# Mutating a minibinder against the bacterial transposase OrfA

Target, transposase OrfA: MKAKDVLKIMGITRSHLSRLVKQGKIGVTKQPNGYYVYNAEDVYNYVGRKRRNLNVIYARVSSNKQKADLARQIETLENFCLAQGIKIDQVFSDIASGINFDKRKQFFSLLDLIINGQVEKAFKIQNVKNSSALFR

Starting binder: DEEEEEEEEIKVRLFEARPENIVDFLLDVLAEDIDETEDEEERKKMHSFMEYLKKYPKDNPRTIVYRFRRFFKMMKKVQERKRRKKKKRR

Co-folded model of the target and the binder:
């Protein structure tokens, strides 16, 4: 990434960029032609800017016994998005009861995409119509 | 005309995902998880973590996800302890 683009993306002065490079916060490499190329990943991480807009689905059921229900959730979400003219780029699904860390791998992969600013829209089923927790 | 996605008791939740609103997504997921959780110790810990998320929605998103991962690891230990007790009773 050229210096001009870095300054524009970060909204900072050249002197501020020099400080960030000296502090090791933004990596830079000198090319054979004598120009400096800044590490794009460091720049985007520093400003927290989105890199792309993925539209995704997340679906979960508690057990393998509910695989048909999982397929229905995904189908419902896909049909909803189709009706909206929204293309789904990725489907994330887990078969995991309650809070099961080992079986929630796709959920944590989705979270990583969200905190990296790569997701635009995430769709899931909200199937709590009447909160049974209120009976407590 | 988008009300037709409301098939009886099931609604589609759209989440406009950004790092700064990760808490809203996590709360939706935890609400579903707590409804499926019967163990009282697990429910209490889940409620406590949900209250944390509600109280500090502006915390650093990476810190929130890190704490969420640690919460899941703690719950795994609780669940493993209870499974061992369950096997002993048989």
């Amino acid at each position: 990434m050229k210096a001009k683009d870095v300054l524009k993306i970060m909204g900072i002065t050249r002197s501020h960029l020099s400080r960030l490079v000296k502090q090791g916060k933004i990596g830079v490499t000198k090319q054979p032609n004598g120009y400096y190329v800044y590490n794009a990943e460091d720049v985007y991480n520093y400003v927290g800017r989105k890199r792309r807009n993925l539209n995704v689905i997340y679906a979960r059921v508690s057990s393998n016994k509910q695989k048909a229900d999982l397929a229905r959730q995904i189908e419902t979400l896909e049909n909803f998005c189709l009706a909206q003219g929204i293309k789904i780029d990725q489907v994330f699904s887990d078969i995991a009861s309650g809070i099961n860390f080992d079986k929630r791998k796709q959920f944590f992969s989705l979270l990583d995409l969200i905190i990296n600013g790569q997701v635009e829209k995430a769709f899931k089923i909200q199937n709590v119509k009447n909160s049974s927790a209120l009976f407590r | 005309d988008e009300e037709e996605e409301e098939e009886e008791e099931i609604k589609v939740r759209l989440f406009e995902a950004r790092p700064e609103n990760i808490v809203d997504f996590l709360l939706d997921v935890l609400a579903e998880d707590i409804d499926e959780t019967e163990d009282e110790e697990e429910r209490k810990k889940m409620h406590s973590f949900m209250e944390y998320l509600k109280k500090y929605p502006k915390d650093n998103p990476r810190t929130i996800v890190y704490r969420f991962r640690r919460f899941f690891k703690m719950m795994k230990k609780v669940q493993e302890r209870k499974r061992r007790k369950k096997k002993k009773r048989r």

All structures and outcomes here were computed, with nothing measured in a laboratory.

## L14->Y + L26->D

This variant scored below the parent sequence, the best design so far, and was discarded. On the binder's strand, Y14 touched target K121 and F123 just as leucine had. In the first helix, L26 had rested against target F107 and L111, whereas D26 reached only L111. Placing a charge against this hydrophobic patch was the likelier cost.

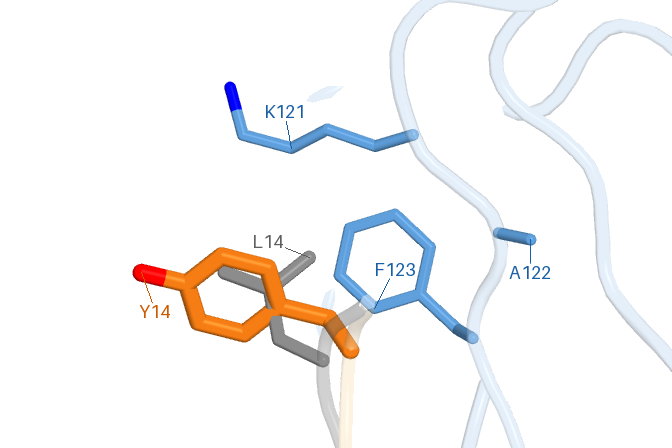
L14->Y beside target K121, A122 and F123, with the old side chain gray, the new one orange and target residues blue. These views use one predicted model apiece and draw its polar contacts as dashes; only those that persist from model to model count as bonds in the text.

## E32->D + K76->L

The pair scored about level with the parent sequence, which was retained. Shortening the acid at first-helix position 32 moved its salt bridge from target R60 to K124. In the third helix, leucine gave up lysine's salt bridge to target D102, suggesting that this bridge was dispensable.

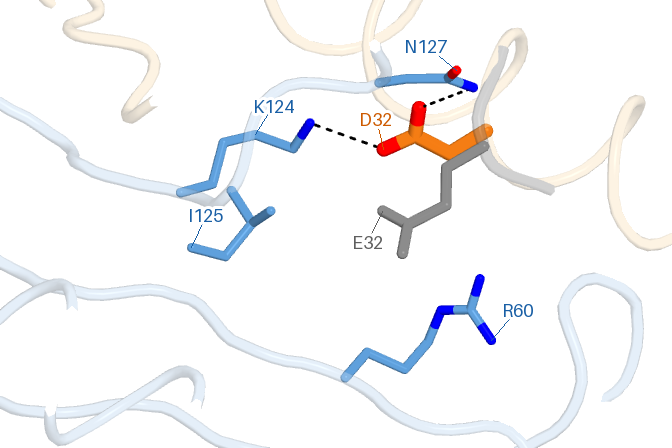
E32->D with target R60, K124 and N127.

## D28->S + R83->H

These mutations made no appreciable difference and were dropped. First-helix D28 had leaned against target K124, and serine formed a hydrogen bond with the same lysine. Position 83, in the third helix, had no lasting target contact as either residue.

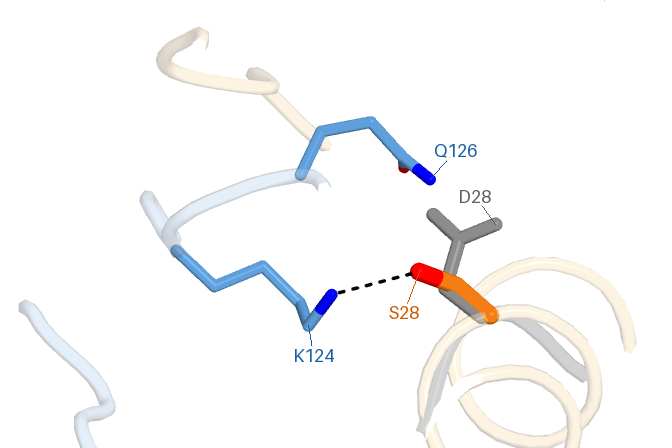
D28->S with target K124 and Q126.

## P19->W + M46->P

The variant fell far below the parent sequence and was rejected. In the first helix, P19 had met target I115 and G117, while the bulkier tryptophan met I115 and Y44. Position 46 still touched target I99, but binder F71 and F72 no longer did. Proline lacks a backbone amide hydrogen and may have distorted the second helix, although tryptophan's share could not be separated.

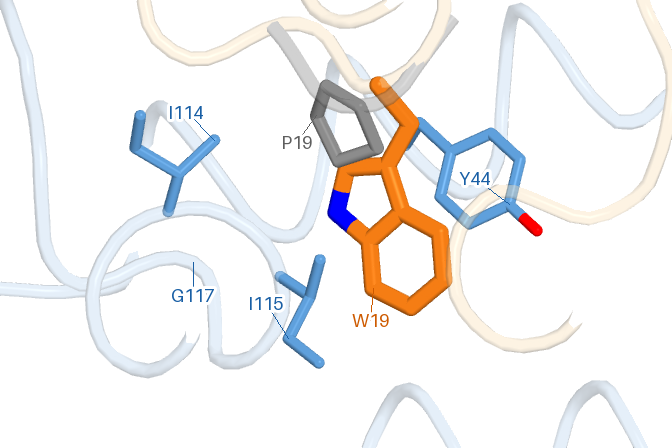
P19->W with target Y44, I114, I115 and G117.

## E6->R + E9->D

The result matched the parent sequence closely, and neither mutation was kept. Both positions lay in the binder's N-terminal loop and made no persistent target contact before or after, which probably explained why even a charge reversal was tolerated.

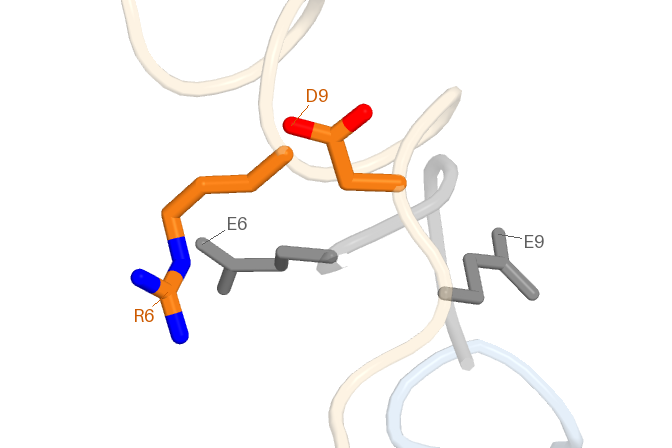
E6->R + E9->D, with the old binder overlaid on the new pose and no target residue close enough to draw.

## E6->G + R69->T

This variant scored on a par with the parent sequence and was set aside. Loop position 6 again stayed clear of the target. Third-helix R69 had lain against target F108 and paired with D112, while threonine touched F101 instead. The salt bridge appeared to be optional.

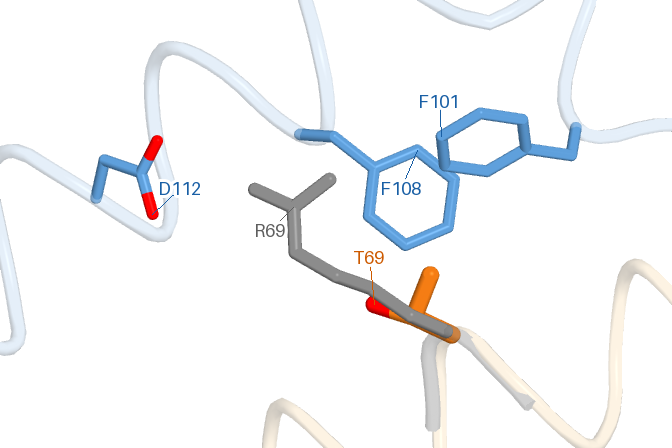
R69->T with target F101, F108 and D112.

## E40->F + Q79->I

With no real change in outcome, the parent sequence stood. Second-helix position 40 never engaged the target steadily. Third-helix Q79 had hydrogen-bonded to the backbone of target I99, and isoleucine made a nonpolar contact with that residue, apparently an even trade.

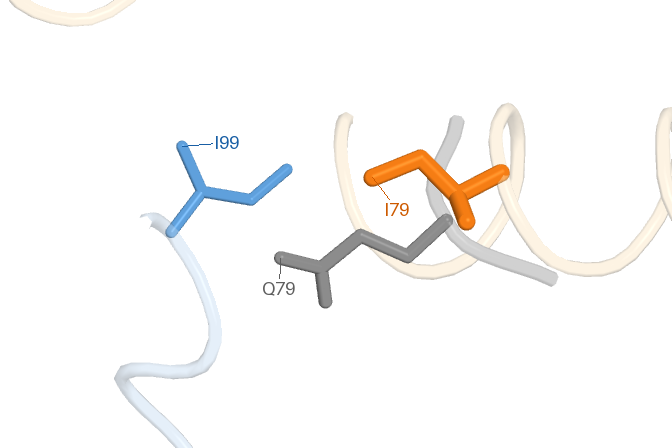
Q79->I beside target I99, with the old binder overlaid on the new pose.

## R13->Y + F15->I

The two mutations scored about the same as the parent sequence and were not adopted. Both strand positions kept their backbone hydrogen bonds, 13 to target K124 and 15 to A122. Tyrosine added contact with target K124 and a hydrogen bond to Q126. Strand pairing uses main-chain atoms, which may explain the tolerance for different side chains.

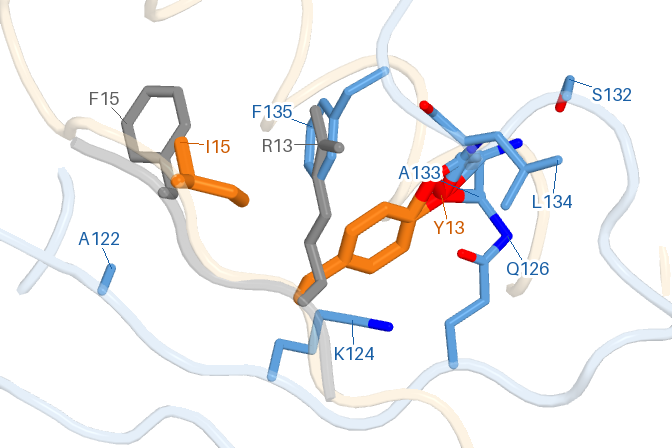
R13->Y + F15->I with target A122, K124, Q126 and S132 to F135.

## E32->D + K76->R

This combination scored neither clearly above nor below the parent sequence, which stayed in place. Binder D32 again exchanged target R60 for K124, and also hydrogen-bonded to N127. Arginine at 76 preserved the positive charge and the salt bridge to target D102.

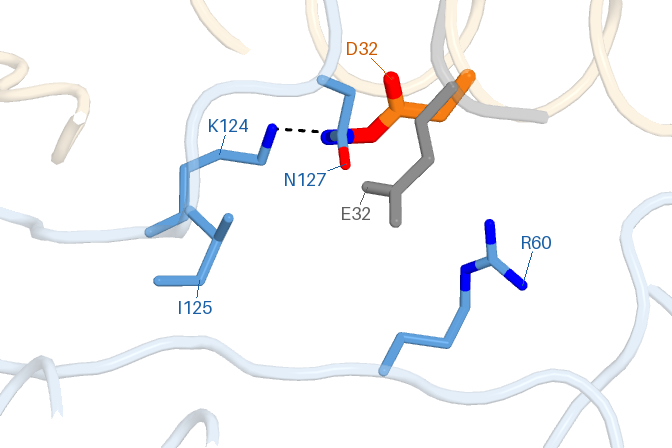
E32->D with target R60, K124 and N127.

## E2->V + D28->S

The outcome was essentially unchanged, so both mutations were left behind. Position 2, in the N-terminal loop, had no regular partner on the target. Binder S28 again turned a simple contact with target K124 into a hydrogen bond, without evident benefit.

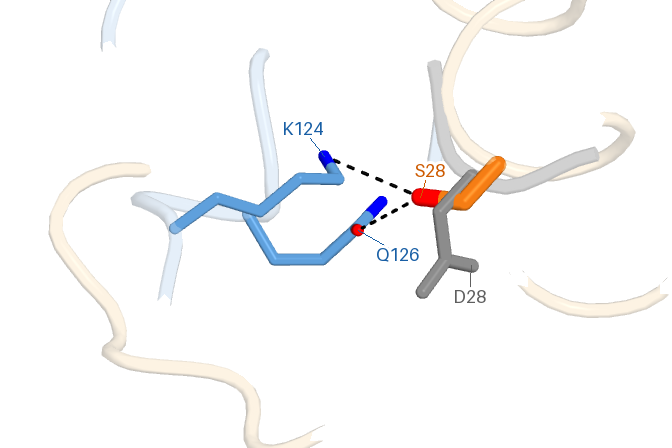
D28->S with target K124 and Q126.

## L30->E + R69->Q

The variant scored below the parent sequence and was dropped. First-helix L30 had only grazed target I99, and glutamate made no stable contact. Binder Q69 kept target F108 but lost the bridge to D112. Because threonine had lost that bridge harmlessly, suspicion fell on L30->E, perhaps through disturbed packing within the binder.

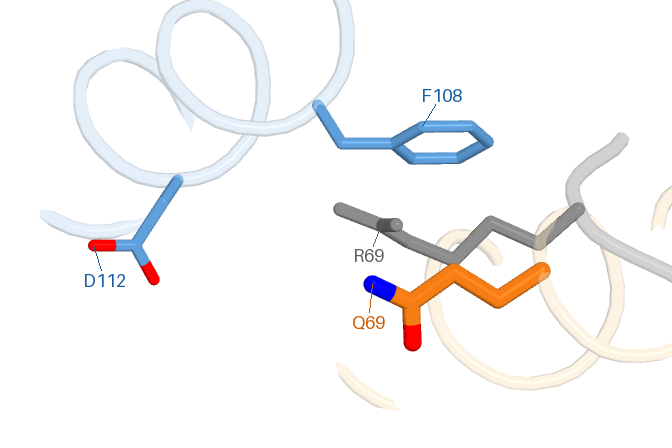
R69->Q with target F108 and D112.

## L26->Y + F68->L

This pair also ranked below the parent sequence and was discarded. Binder L26 and third-helix F68 had both touched target F107 and L111, with F68 reaching F108 too. Afterward, Y26 met only F107 and L68 only F108, and binder V65 lost L111 as well. Poorer coverage of this hydrophobic surface was a plausible cause.

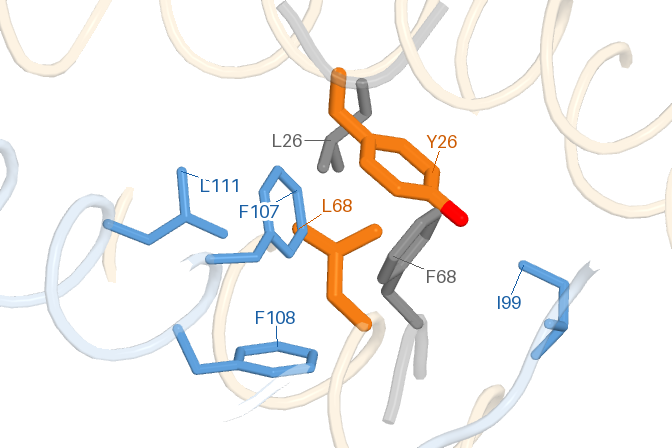
L26->Y + F68->L with target I99, F107, F108 and L111.

## L14->T + A17->M

The variant scored above the parent sequence and replaced it. In the loop after the binder's strand, M17 kept alanine's contacts with target I114 and V119 and its backbone hydrogen bond to E120, while reaching further to A122. T14 retained target F123 but released K121. Methionine may have filled nonpolar space, and β-branched threonine suits strands, but neither mutation was tested alone.

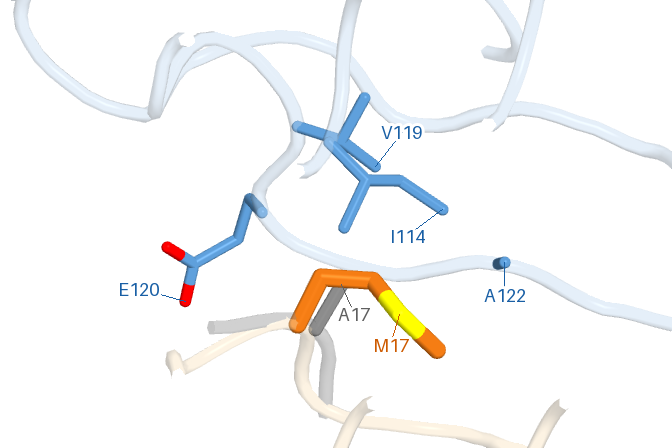
A17->M with target I114, V119, E120 and A122.

## I10->Y + V12->I

Added to T14 and M17, these mutations scored above the parent sequence and were carried forward. Just before the binder's strand, I10 had touched only target I125. Tyrosine also lay against target R72 and Q73 and hydrogen-bonded to D69. On the strand, I12 kept valine's contacts with target L77 and F80 but lost F123. A wider reach at position 10 or more nonpolar bulk at 12 could have helped.

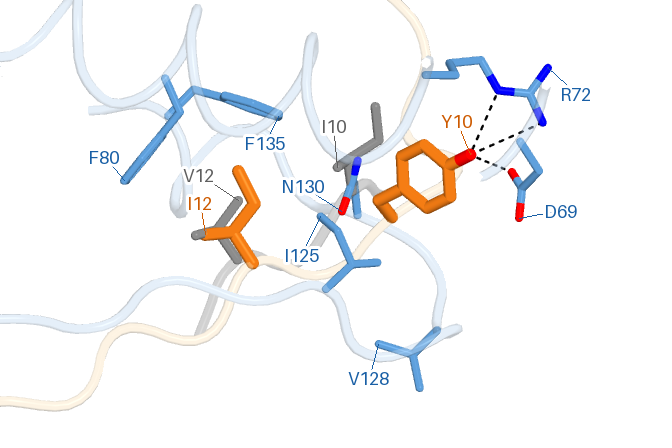
I10->Y + V12->I with target D69, R72, F80 and I125.

## R13->M + F25->M

This variant came in below the new parent sequence and was rejected. Binder M13 kept the backbone pairing with target K124 but lost a hydrogen bond to Q126. First-helix F25 had spanned target F107, L110, I114 and K124, whereas methionine touched only A122. Since position 13 had earlier accepted tyrosine, losing the aromatic ring at 25 seemed the likelier cause.

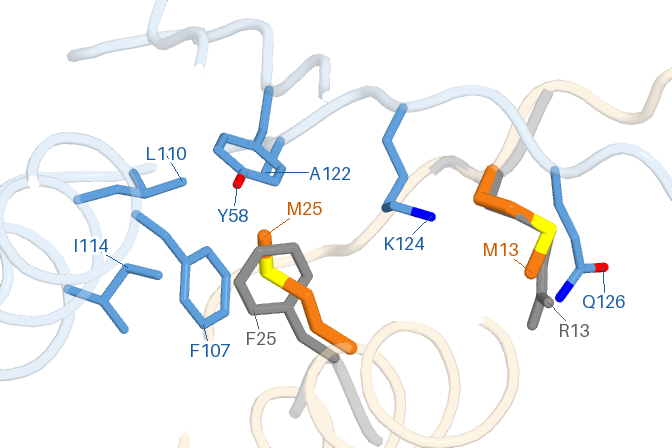
R13->M + F25->M with target F107, L110, I114, A122, K124 and Q126.

## D33->Y + K76->G

The pair scored far below the parent sequence and was abandoned. First-helix D33 had formed salt bridges with target R60 and R104. Tyrosine hydrogen-bonded to R104 and touched G98 and F101, but could offset neither positive charge. Binder G76 lost target F101 and D102. As leucine had been tolerated at 76, the lost acid probably mattered, perhaps compounded by glycine loosening the third helix.

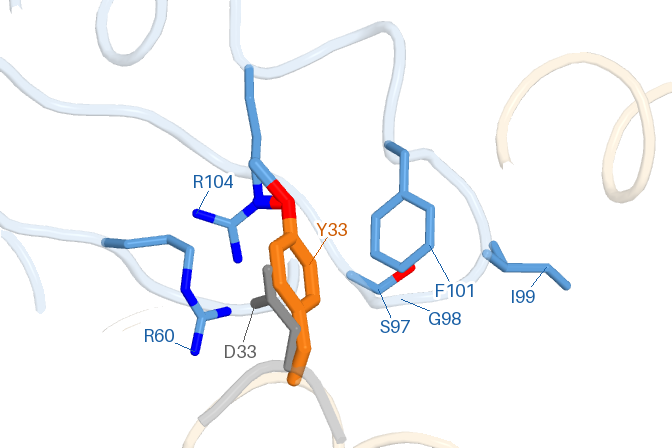
D33->Y with target R60, G98, I99, F101 and R104.

## E32->R + D33->S

These mutations placed the variant below the parent sequence, which was kept. Binder E32 had paired with target R60 and K124, but arginine brought a positive charge close to R60. Binder S33 hydrogen-bonded to the backbone of target G98 and lost both of aspartate's salt bridges. This basic region of the target appeared to prefer acidic partners.

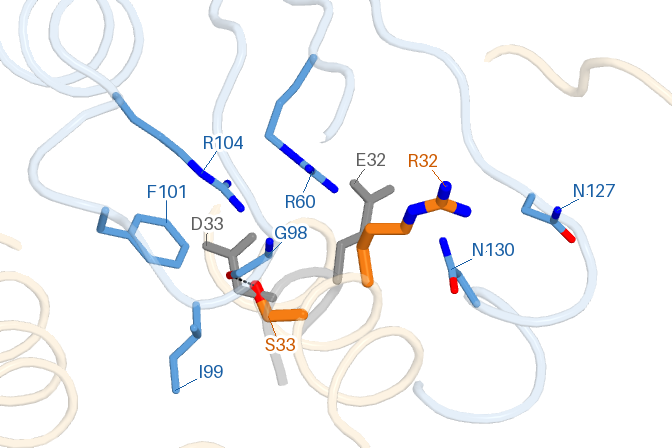
E32->R + D33->S with target R60, G98, R104 and N127.

## E32->K + F72->L

The variant scored below the parent sequence and was not taken further. Binder K32, like arginine, replaced salt bridges with a like charge near target R60. In the third helix, L72 kept target I99, F101 and F108 but lacked phenylalanine's reach to N100 and R104. Repulsion, reduced packing or both could have been responsible.

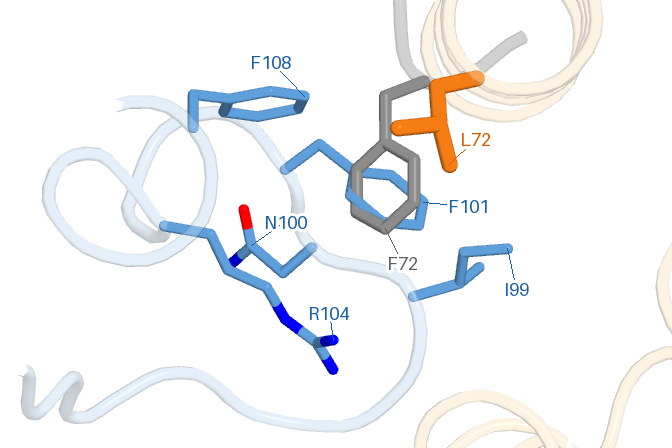
F72->L with target I99, N100, F101, R104 and F108.

## E8->G + K11->R

The result was about even with the parent sequence, which remained. Loop residue E8 had merely brushed target N130, and glycine made no lasting contact. On the strand, R11 kept the backbone hydrogen bond to target Q126 but lost V128. Binder Y10 also lost target D69 and R72, so those contacts may not have explained the earlier gain.

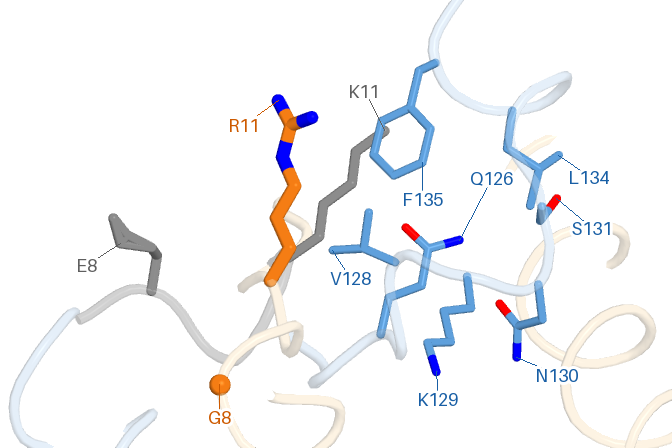
E8->G + K11->R with target Q126, V128, K129 and N130.

## What the predictions favored

The best design carried I10->Y + V12->I + L14->T + A17->M. It scored above the starting binder, and its interface was predicted with confidence.

Final binder: DEEEEEEEEYKIRTFEMRPENIVDFLLDVLAEDIDETEDEEERKKMHSFMEYLKKYPKDNPRTIVYRFRRFFKMMKKVQERKRRKKKKRR

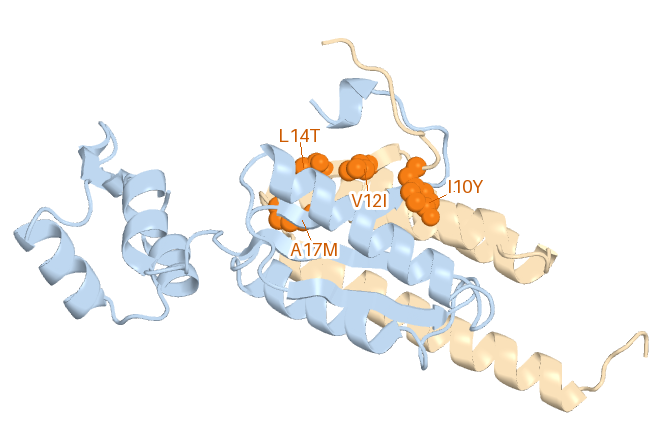
The final complex, with the target pale blue, the binder pale orange and side chains that differ from the start as orange spheres.

The predictions favored a binder strand paired with target E120 to Q126 through the backbones of positions 11, 13, 15 and 17. Both gains arose in this segment, from tyrosine at 10 with isoleucine at 12, and from threonine at 14 with methionine at 17.

The target's hydrophobic surface, including I99, F101, F107, F108, L111 and I114, was best served by phenylalanines at binder positions 25, 68 and 72 and leucine at 26. Its basic residues R60, R104 and K124 favored acids, with glutamate or aspartate at binder position 32 and aspartate at 33. The binder's extreme N-terminus was tolerant, and the salt bridges from positions 69 and 76 seemed optional.

Mutations always came in pairs, so individual blame remained an inference. With that caution, the predictions argued against positive charge at binder position 32, removing the acid at 33, acids at 26 or 30, shrinking those three phenylalanines, tryptophan at 19, and proline or glycine within the helices.